The surface covered by the binder lay along the helices of a chemotaxis protein from Aureimonas. It was a long strip of leucines, other aliphatic side chains and small residues, interspersed with serines and bordered by a few charges. An 80-residue minibinder rested against it, chiefly through its first and third helices.

Target sequence: MSQPSAVSLSLVLERIGQELSRQAEAVRSLHTLVEAGSGPSTEALVTAQAIDTSSQHLGELSGLLQCLSGSAGDAFAPASCFEPMTLSGLRARLLGDAEENAESGEVDFF

Starting binder sequence: MKKKKLKKIYADDFYVLFSALGKFIDKFSSDDEKLTKAKEIYEKYKKAFEKALEEDDEDPEELIELLAEAASEIVKILAS

The predicted pose of the binder on its target:
């Protein structure tokens, strides 16, 4: 039933661009926290968690691009390139999967 | 946390991202005009990024925005 086995390479590339823009916005918000966060330990913890999350997104996008550059199928993104991804929301958005339909989308409001 | 530390935290991620994008551009030769345009944009942004890594003046936010825009522009060109 839930088999996003073959996704257009051009569509995945477009979605990678969208995810990179989301990370730029997330880091913009982090810059504000970093400037304020040398004081309270609670804000320092939130900042560290947000940095780690953003770094993971960038790392997984980089790994995906490397896998896609080595793929044999030019028309489709191989499903095997998505298997190492641990960020399930990111993977679902790139594949167009409804796996995290309501919750994942609302995170962009940050 | 200082701006310098934040930039350093993301530097490896963005370096790897730019390397992956460069390899991706070299792989896709479906259109010489698109490849040439993508390489030109890639080189411009890579040069700006490398300069910003050497200088401590730039805000990490601006560097990340630059890299994200570069990657987005290049991916859009190759996908169009």
């Amino acid at each position: 039933m839930s088999q996003p086995s073959a996704v257009s390479l051009s569509l995945v590339l477009e979605r990678i661009g969208q995810e990179l823009s989301r990370q730029a916005e997330a880091v913009r918000s982090l810059h504000t926290l970093v400037e304020a966060g040398s004081g309270p330990s609670t804000e320092a913890l939130v900042t560290a968690q947000a940095i780690d999350t953003s770094s993971q997104h960038l790392g997984e996008l980089s790994g995906l691009l490397q896998c896609l550059s080595g793929s044999a199928g030019d028309a489709f993104a191989p499903a095997s390139c998505f298997e190492p991804m641990t960020l399930s929301g990111l993977r679902a958005r790139l594949l167009g999967d409804a796996e995290e339909n309501a919750e994942s989308g609302e995170v962009d409001f940050f | 946390m200082k701006k310098k530390k934040l930039k350093k935290i993301y530097a490896d991620d963005f370096y790897v991202l730019f390397s992956a994008l460069g390899k991706f551009i070299d792989k896709f030769s479906s259109d010489d005009e698109k490849l040439t345009k993508a390489k030109e944009i890639y080189e411009k942004y890579k040069k700006a990024f490398e300069k910003a890594l050497e200088e401590d003046d730039e805000d990490p936010e601006e560097l990340i925005e630059l890299l994200a825009e570069a990657a987005s522009e290049i991916v859009k060109i190759l996908a169009s």

All structures and binding effects described here were computed, and none was measured. Each mutant carried one mutation in the binder and was compared with the template, the best design up to that point.

E65->D, when placed in the template, left predicted binding about where it was. In the binder's third helix, E65 formed a salt bridge with target R28, and the shorter aspartate preserved it. Either acid could evidently reach the arginine, and the template kept E65.

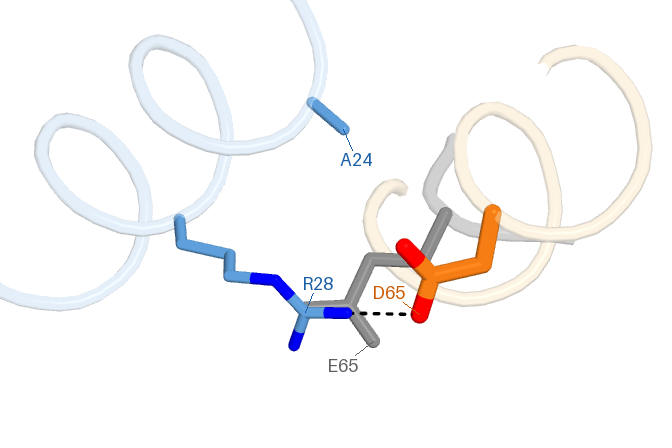
E65->D near target A24 and R28, with the old side chain in gray, the new one in orange and target residues in blue. These views use one predicted model apiece and draw its polar contacts as dashes; some don't hold up in repeat predictions, and the text doesn't count them.

What Y10->F did was to improve predicted binding. The tyrosine, in the first helix, lay against target V27, I51, S54, S55 and L58, and phenylalanine retained all but S55. Removing the hydroxyl probably suited this largely nonpolar patch, where it had no hydrogen bond to the target. This mutant became the template.

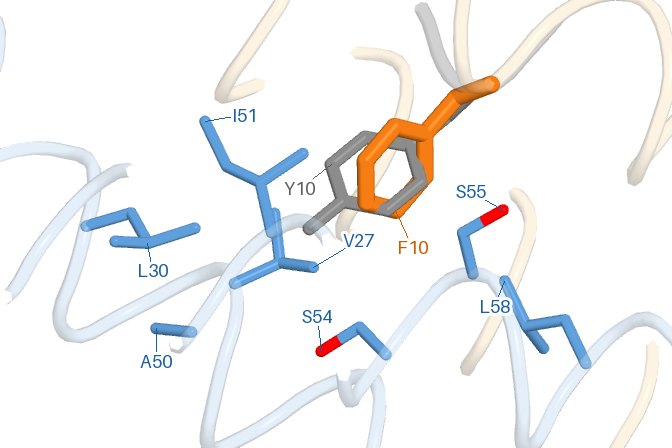
Y10->F among target V27, I51, S54, S55 and L58.

With L17->I, computed binding went down. Isoleucine kept the first-helix leucine's contact with target S62 and also reached target L20 and L58, so lost contacts did not explain the decline. Its branch close to the backbone may have fitted less comfortably, and L17 stayed.

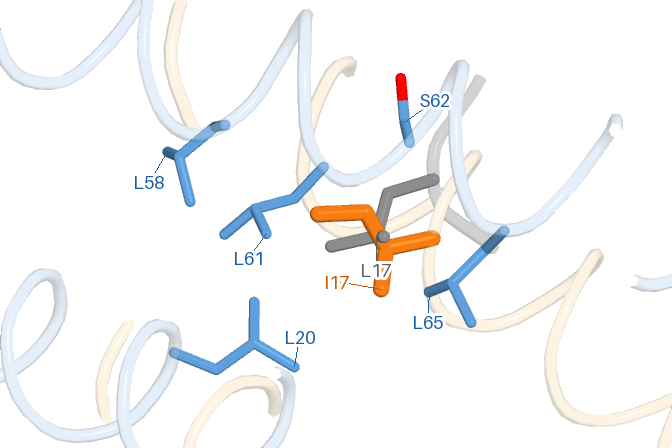
L17->I beside target L20, L58 and S62.

The A20->Y mutant was expected to bind far less avidly than the template. The alanine, on the first helix, sat against target L65 and Q66, whereas tyrosine gave no reliable model of the complex. The helices probably approached too closely here to admit an aromatic ring.

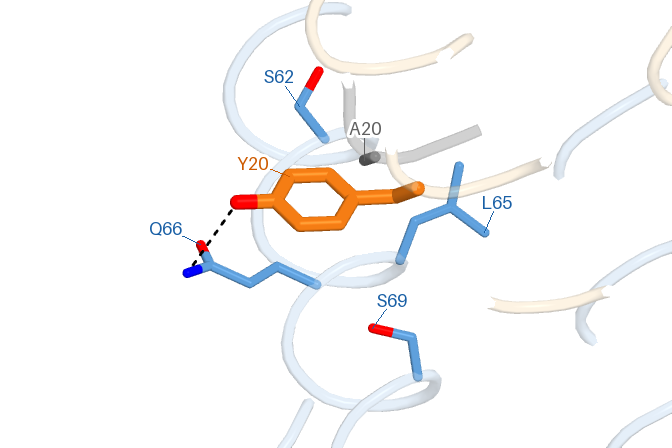
A20->Y with target S62, L65, Q66 and S69.

F28->Y shifted predicted binding unfavorably. In the loop after the binder's first helix, phenylalanine touched target A72, while tyrosine touched target L9 instead. The added hydroxyl may have been awkward to accommodate among these nonpolar neighbors, and F28 was retained.

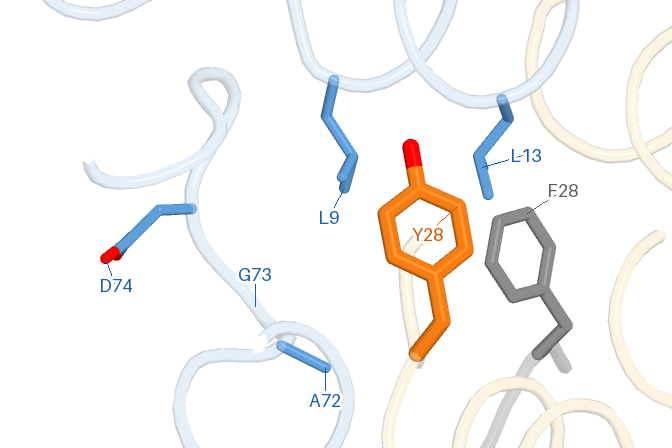
F28->Y near target L9, L13 and A72.

The effect of D13->S was a large loss of predicted binding. The first-helix aspartate hydrogen-bonded to target S55 and packed against both S55 and L58. With serine, the binder could not be placed with confidence. Although serine can also form hydrogen bonds, it presumably lacked the reach or the charged acceptor that this site needed.

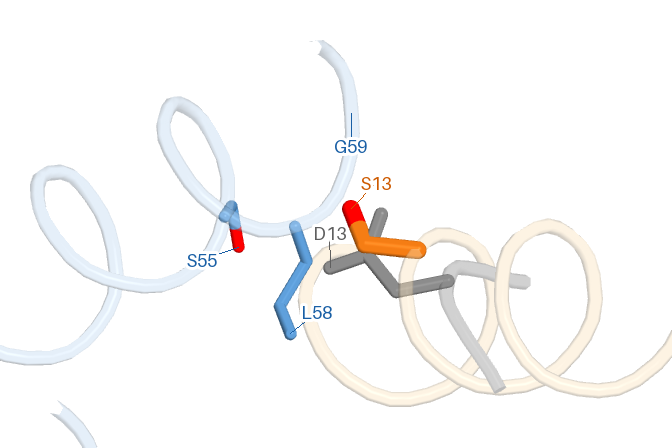
D13->S opposite target S55, L58 and G59.

For S72->G, computed binding stayed much the same. The third-helix serine hydrogen-bonded to the backbone of target G17 and touched target L20 and S21, while glycine made no consistent contact. Not every interfacial hydrogen bond, it seemed, contributed much. The template was unchanged.

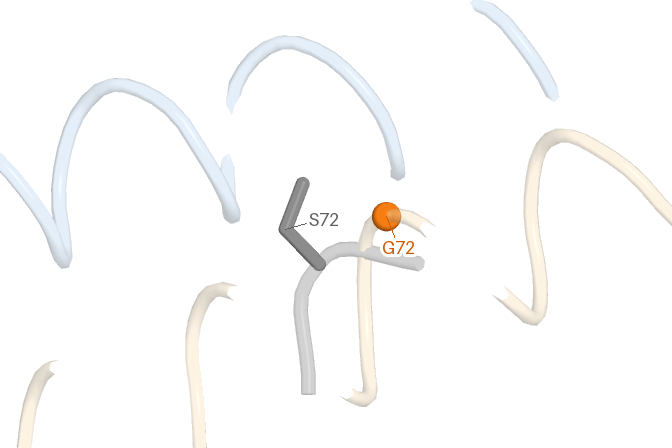
S72->G, with the old binder overlaid on the new pose and no target residue near enough to draw.

The I64->R mutant was predicted to bind less well than the template. From the third helix, isoleucine packed against target V27, and arginine extended farther, to target S54 and L58. Binder F10 lost both of those partners, and binder F14 lost L58. The arginine appeared to displace its neighbors while bringing a charge into a mostly nonpolar area, so I64 remained.

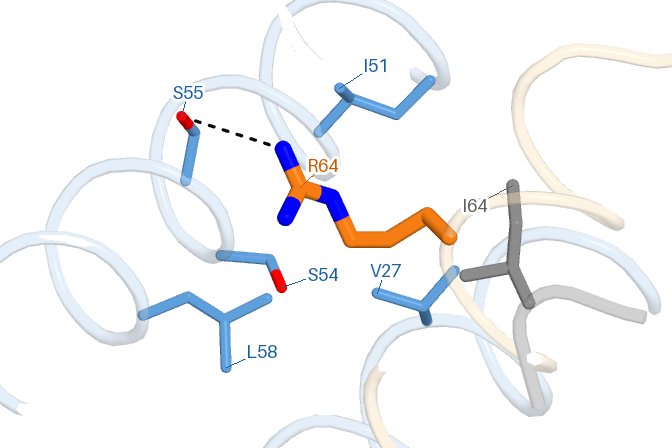
I64->R among target V27, S54 and L58.

F10->V, introduced into the template, shifted predicted binding favorably. The ring had lain against target V27, I51, S54 and L58, yet valine made no persistent contact with the target. The gain therefore could not be read from this residue's own contacts. A smaller side chain may have allowed the surrounding helices to settle better. The V10 mutant became the template.

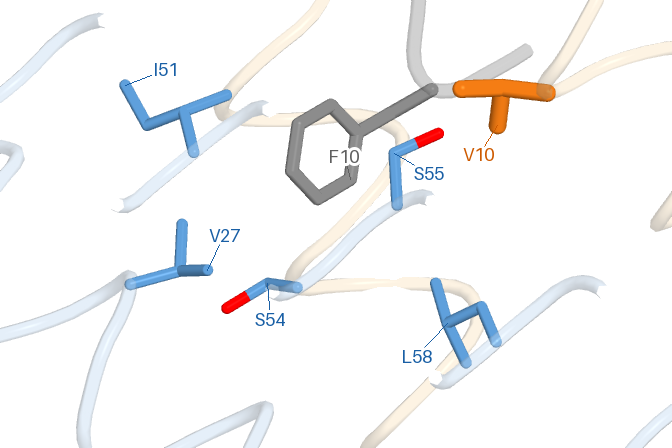
F10->V with target V27, I51, S54 and L58.

What L17->F did was to reduce predicted binding sharply. In this template the leucine touched target S62 and L65. Phenylalanine added target L20, L58 and L61, but binder F24 lost its contact with target S69. As with isoleucine, more contacts accompanied a poorer result, suggesting that the shape of leucine mattered more than the area covered.

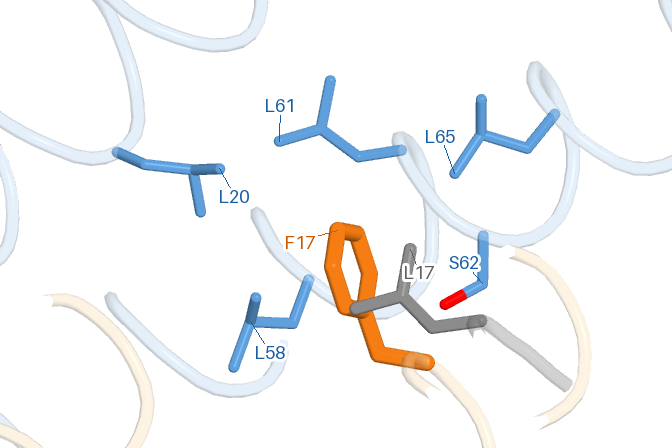
L17->F among target L20, L58, L61, S62 and L65.

With V75->A, computed binding fell steeply. The third-helix valine packed against target L13, I16 and G17, whereas alanine lay by G17, L20 and S21 in a shifted pose. Binder L17 lost target S62, and the salt bridge from binder E65 to target R28 disappeared. The valine's methyl groups probably helped hold the helix in register, and it was kept.

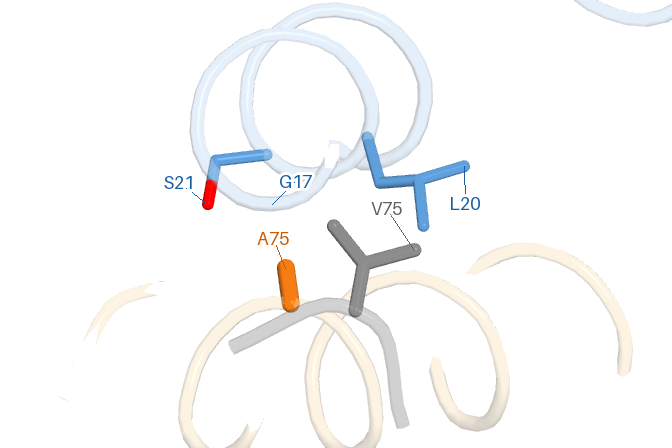
V75->A near target G17, L20 and S21, with the old binder overlaid on the new pose.

The A68->Q mutant was expected to bind much more weakly than the template. Like the alanine in this third-helix position, glutamine touched target A24, and it added a hydrogen bond to target S21. That bond apparently could not offset the cost of a long polar side chain where two alanines had met.

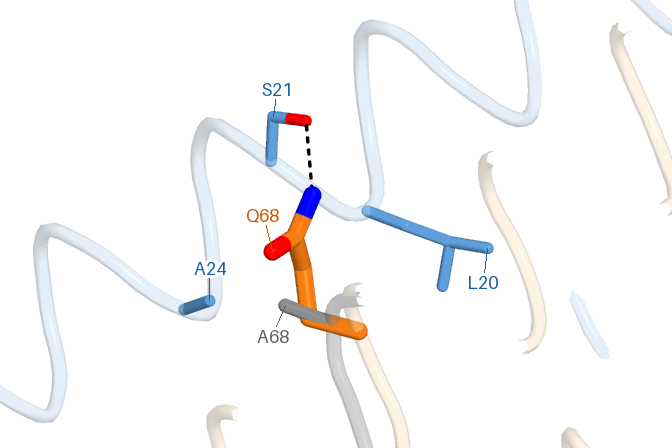
A68->Q beside target L20, S21 and A24, with the old binder overlaid on the new pose.

S72->V left predicted binding essentially unaltered. Valine gave up the serine's hydrogen bond to the backbone of target G17 and its contact with target L20, and simply rested against G17. Together with the glycine mutant, this suggested a tolerant position. The template retained serine.

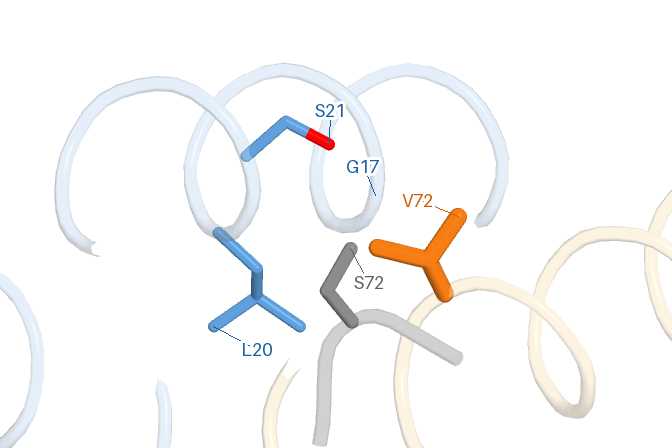
S72->V facing target G17, L20 and S21.

The result of F24->H was a large drop in predicted binding. The first-helix phenylalanine packed against target L13, L68 and S69, but histidine yielded no dependable pose. Its more polar ring was probably a poor partner for the two leucines.

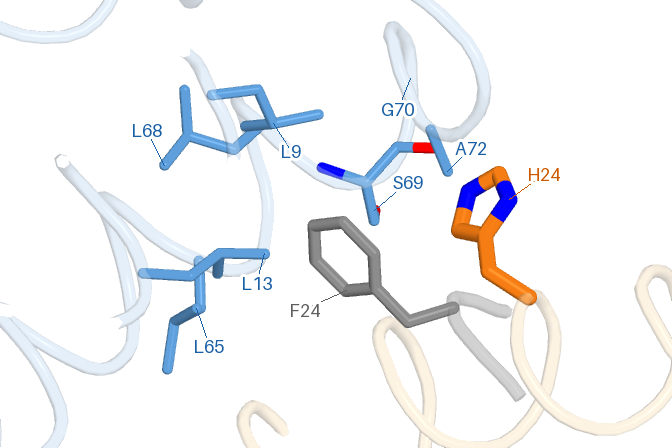
F24->H near target L13, L68 and S69, with the mutant overlaid on the earlier design's pose.

For F24->K, computed binding also went far down. No trustworthy arrangement of the complex emerged to replace the ring's contacts with target L13, L68 and S69. Lysine offered a hydrocarbon stem, but its terminal charge would presumably have been costly to bury there.

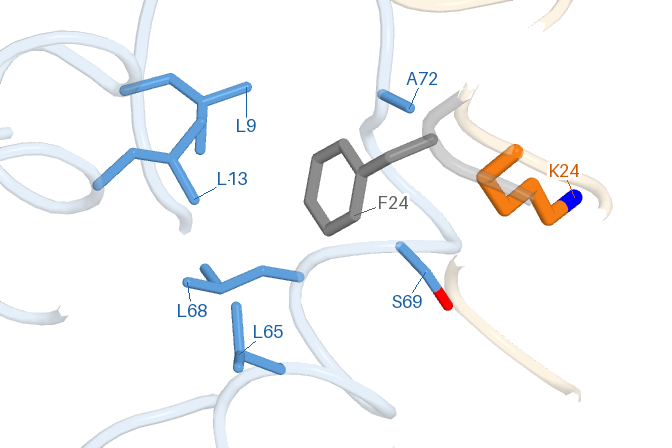
F24->K near target L13, L68 and S69, with the mutant overlaid on the earlier design's pose.

The F24->I mutant was predicted to bind more avidly than the template. Isoleucine kept target L68 and S69 and relinquished target L13, which binder F28 took up. Binder K27 gained a hydrogen bond to the backbone of target S71, and binder I64 reached target S55. The site thus seemed to need nonpolar character without needing a ring. This mutant, carrying V10 and I24, became the template.

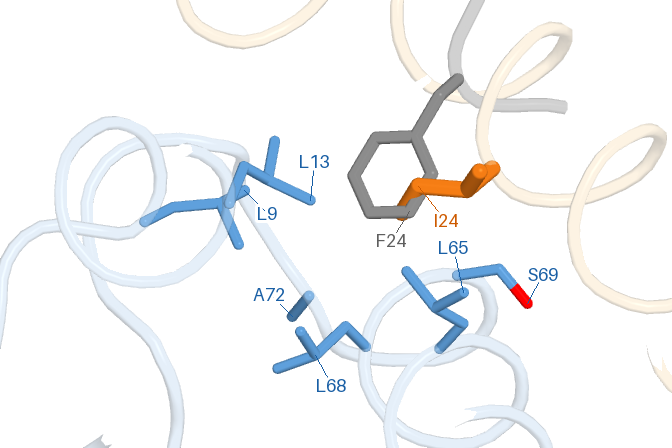
F24->I among target L13, L68 and S69.

V10->F, when placed in this template, shifted predicted binding strongly for the worse. Valine only grazed target I51, while the restored ring packed against I51 and S55. Meanwhile binder L6, D13 and A20 lost packing against target A48, S55 and S62, respectively. The ring may have propped the first helix away from the target, consistent with the earlier preference for valine, which stayed.

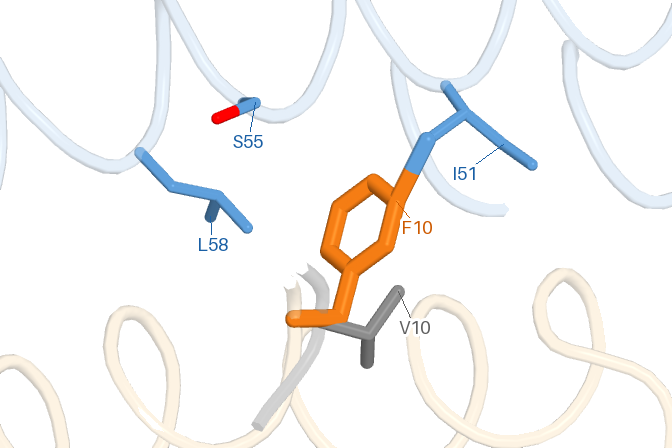
V10->F beside target I51, S55 and L58.

What V75->A did in the template containing I24 was to lower predicted binding. Valine touched target L13, I16, G17 and L65, whereas alanine met L13 and E14, and the pose shifted again. This time binder D13 lost its hydrogen bond to target S55. Disruption of distant contacts in both backgrounds supported an anchoring role for V75.

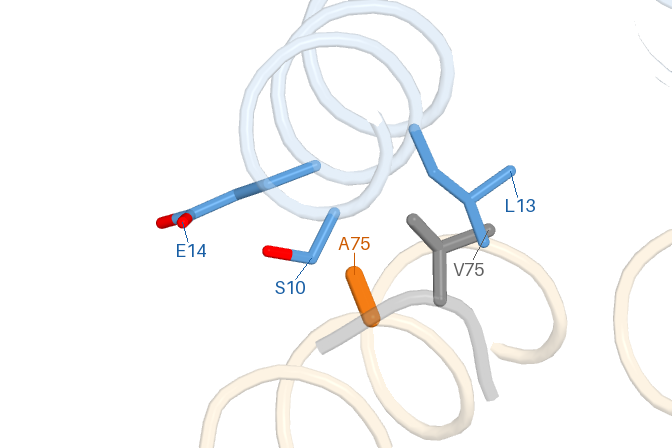
V75->A near target S10, L13 and E14, with the old binder overlaid on the new pose.

With E61->F, computed binding stayed about level. The third-helix glutamate, which had paired with target R28 in the starting design, now lay against target T47 and I51. Phenylalanine spread over target V27, L30, H31, V34, T47 and A50. However, binder F28, I64 and E65 lost packing elsewhere, and binder D59 came near the like charge of target E35. Gains and losses may have canceled, and E61 was kept.

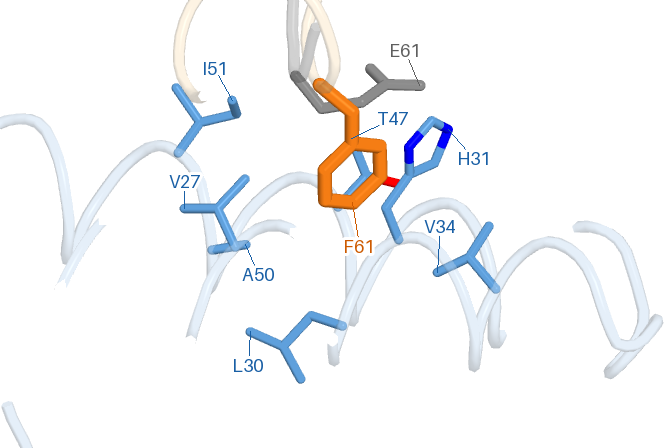
E61->F among target V27, L30, H31, V34, T47 and A50.

The best design overall differed from the start by Y10->V, reached by way of phenylalanine, and F24->I. It was predicted to bind far better than the starting binder, and its interface was modelled with confidence.

Final binder sequence: MKKKKLKKIVADDFYVLFSALGKIIDKFSSDDEKLTKAKEIYEKYKKAFEKALEEDDEDPEELIELLAEAASEIVKILAS

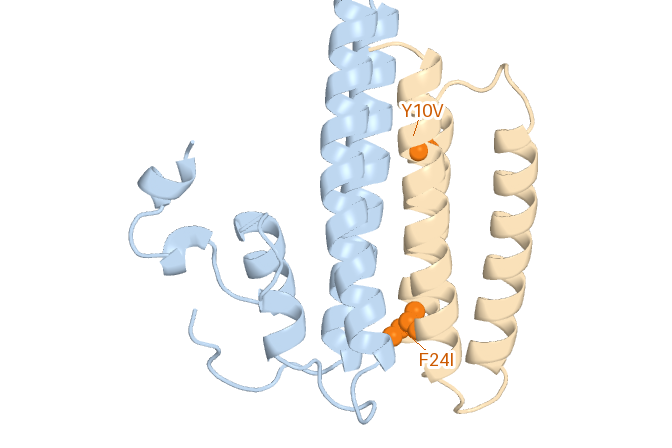
The whole final complex, with the target in pale blue, the binder in pale orange and the side chains that differ from the start as orange spheres.

Taken together, the predictions favored nonpolar side chains of modest size along this target. On the binder's first helix, these were valine at position 10, leucine at 17 against target S62, alanine at 20 against target L65 and Q66, and isoleucine at 24 against target L68 and S69. In the following loop, phenylalanine at 28 covered target L9 and L13. On the third helix, they favored isoleucine at 64 by target V27 and L58, alanine at 68 opposite target A24, and valine at 75 against target L13, I16 and G17. The polar contact most clearly worth preserving ran from binder D13 to target S55. Either acid served at position 65 opposite target R28, and positions 61 and 72 tolerated the replacements tried.

The predictions disfavored aromatic rings at binder positions 10, 17 and 20, isoleucine at 17, and polar or charged replacements at 24, 28, 64 and 68. They also argued against shortening D13 or V75. Additional contacts were no guarantee of improvement, and the preferred side chains appeared to be those that let both binder helices lie closely against the target.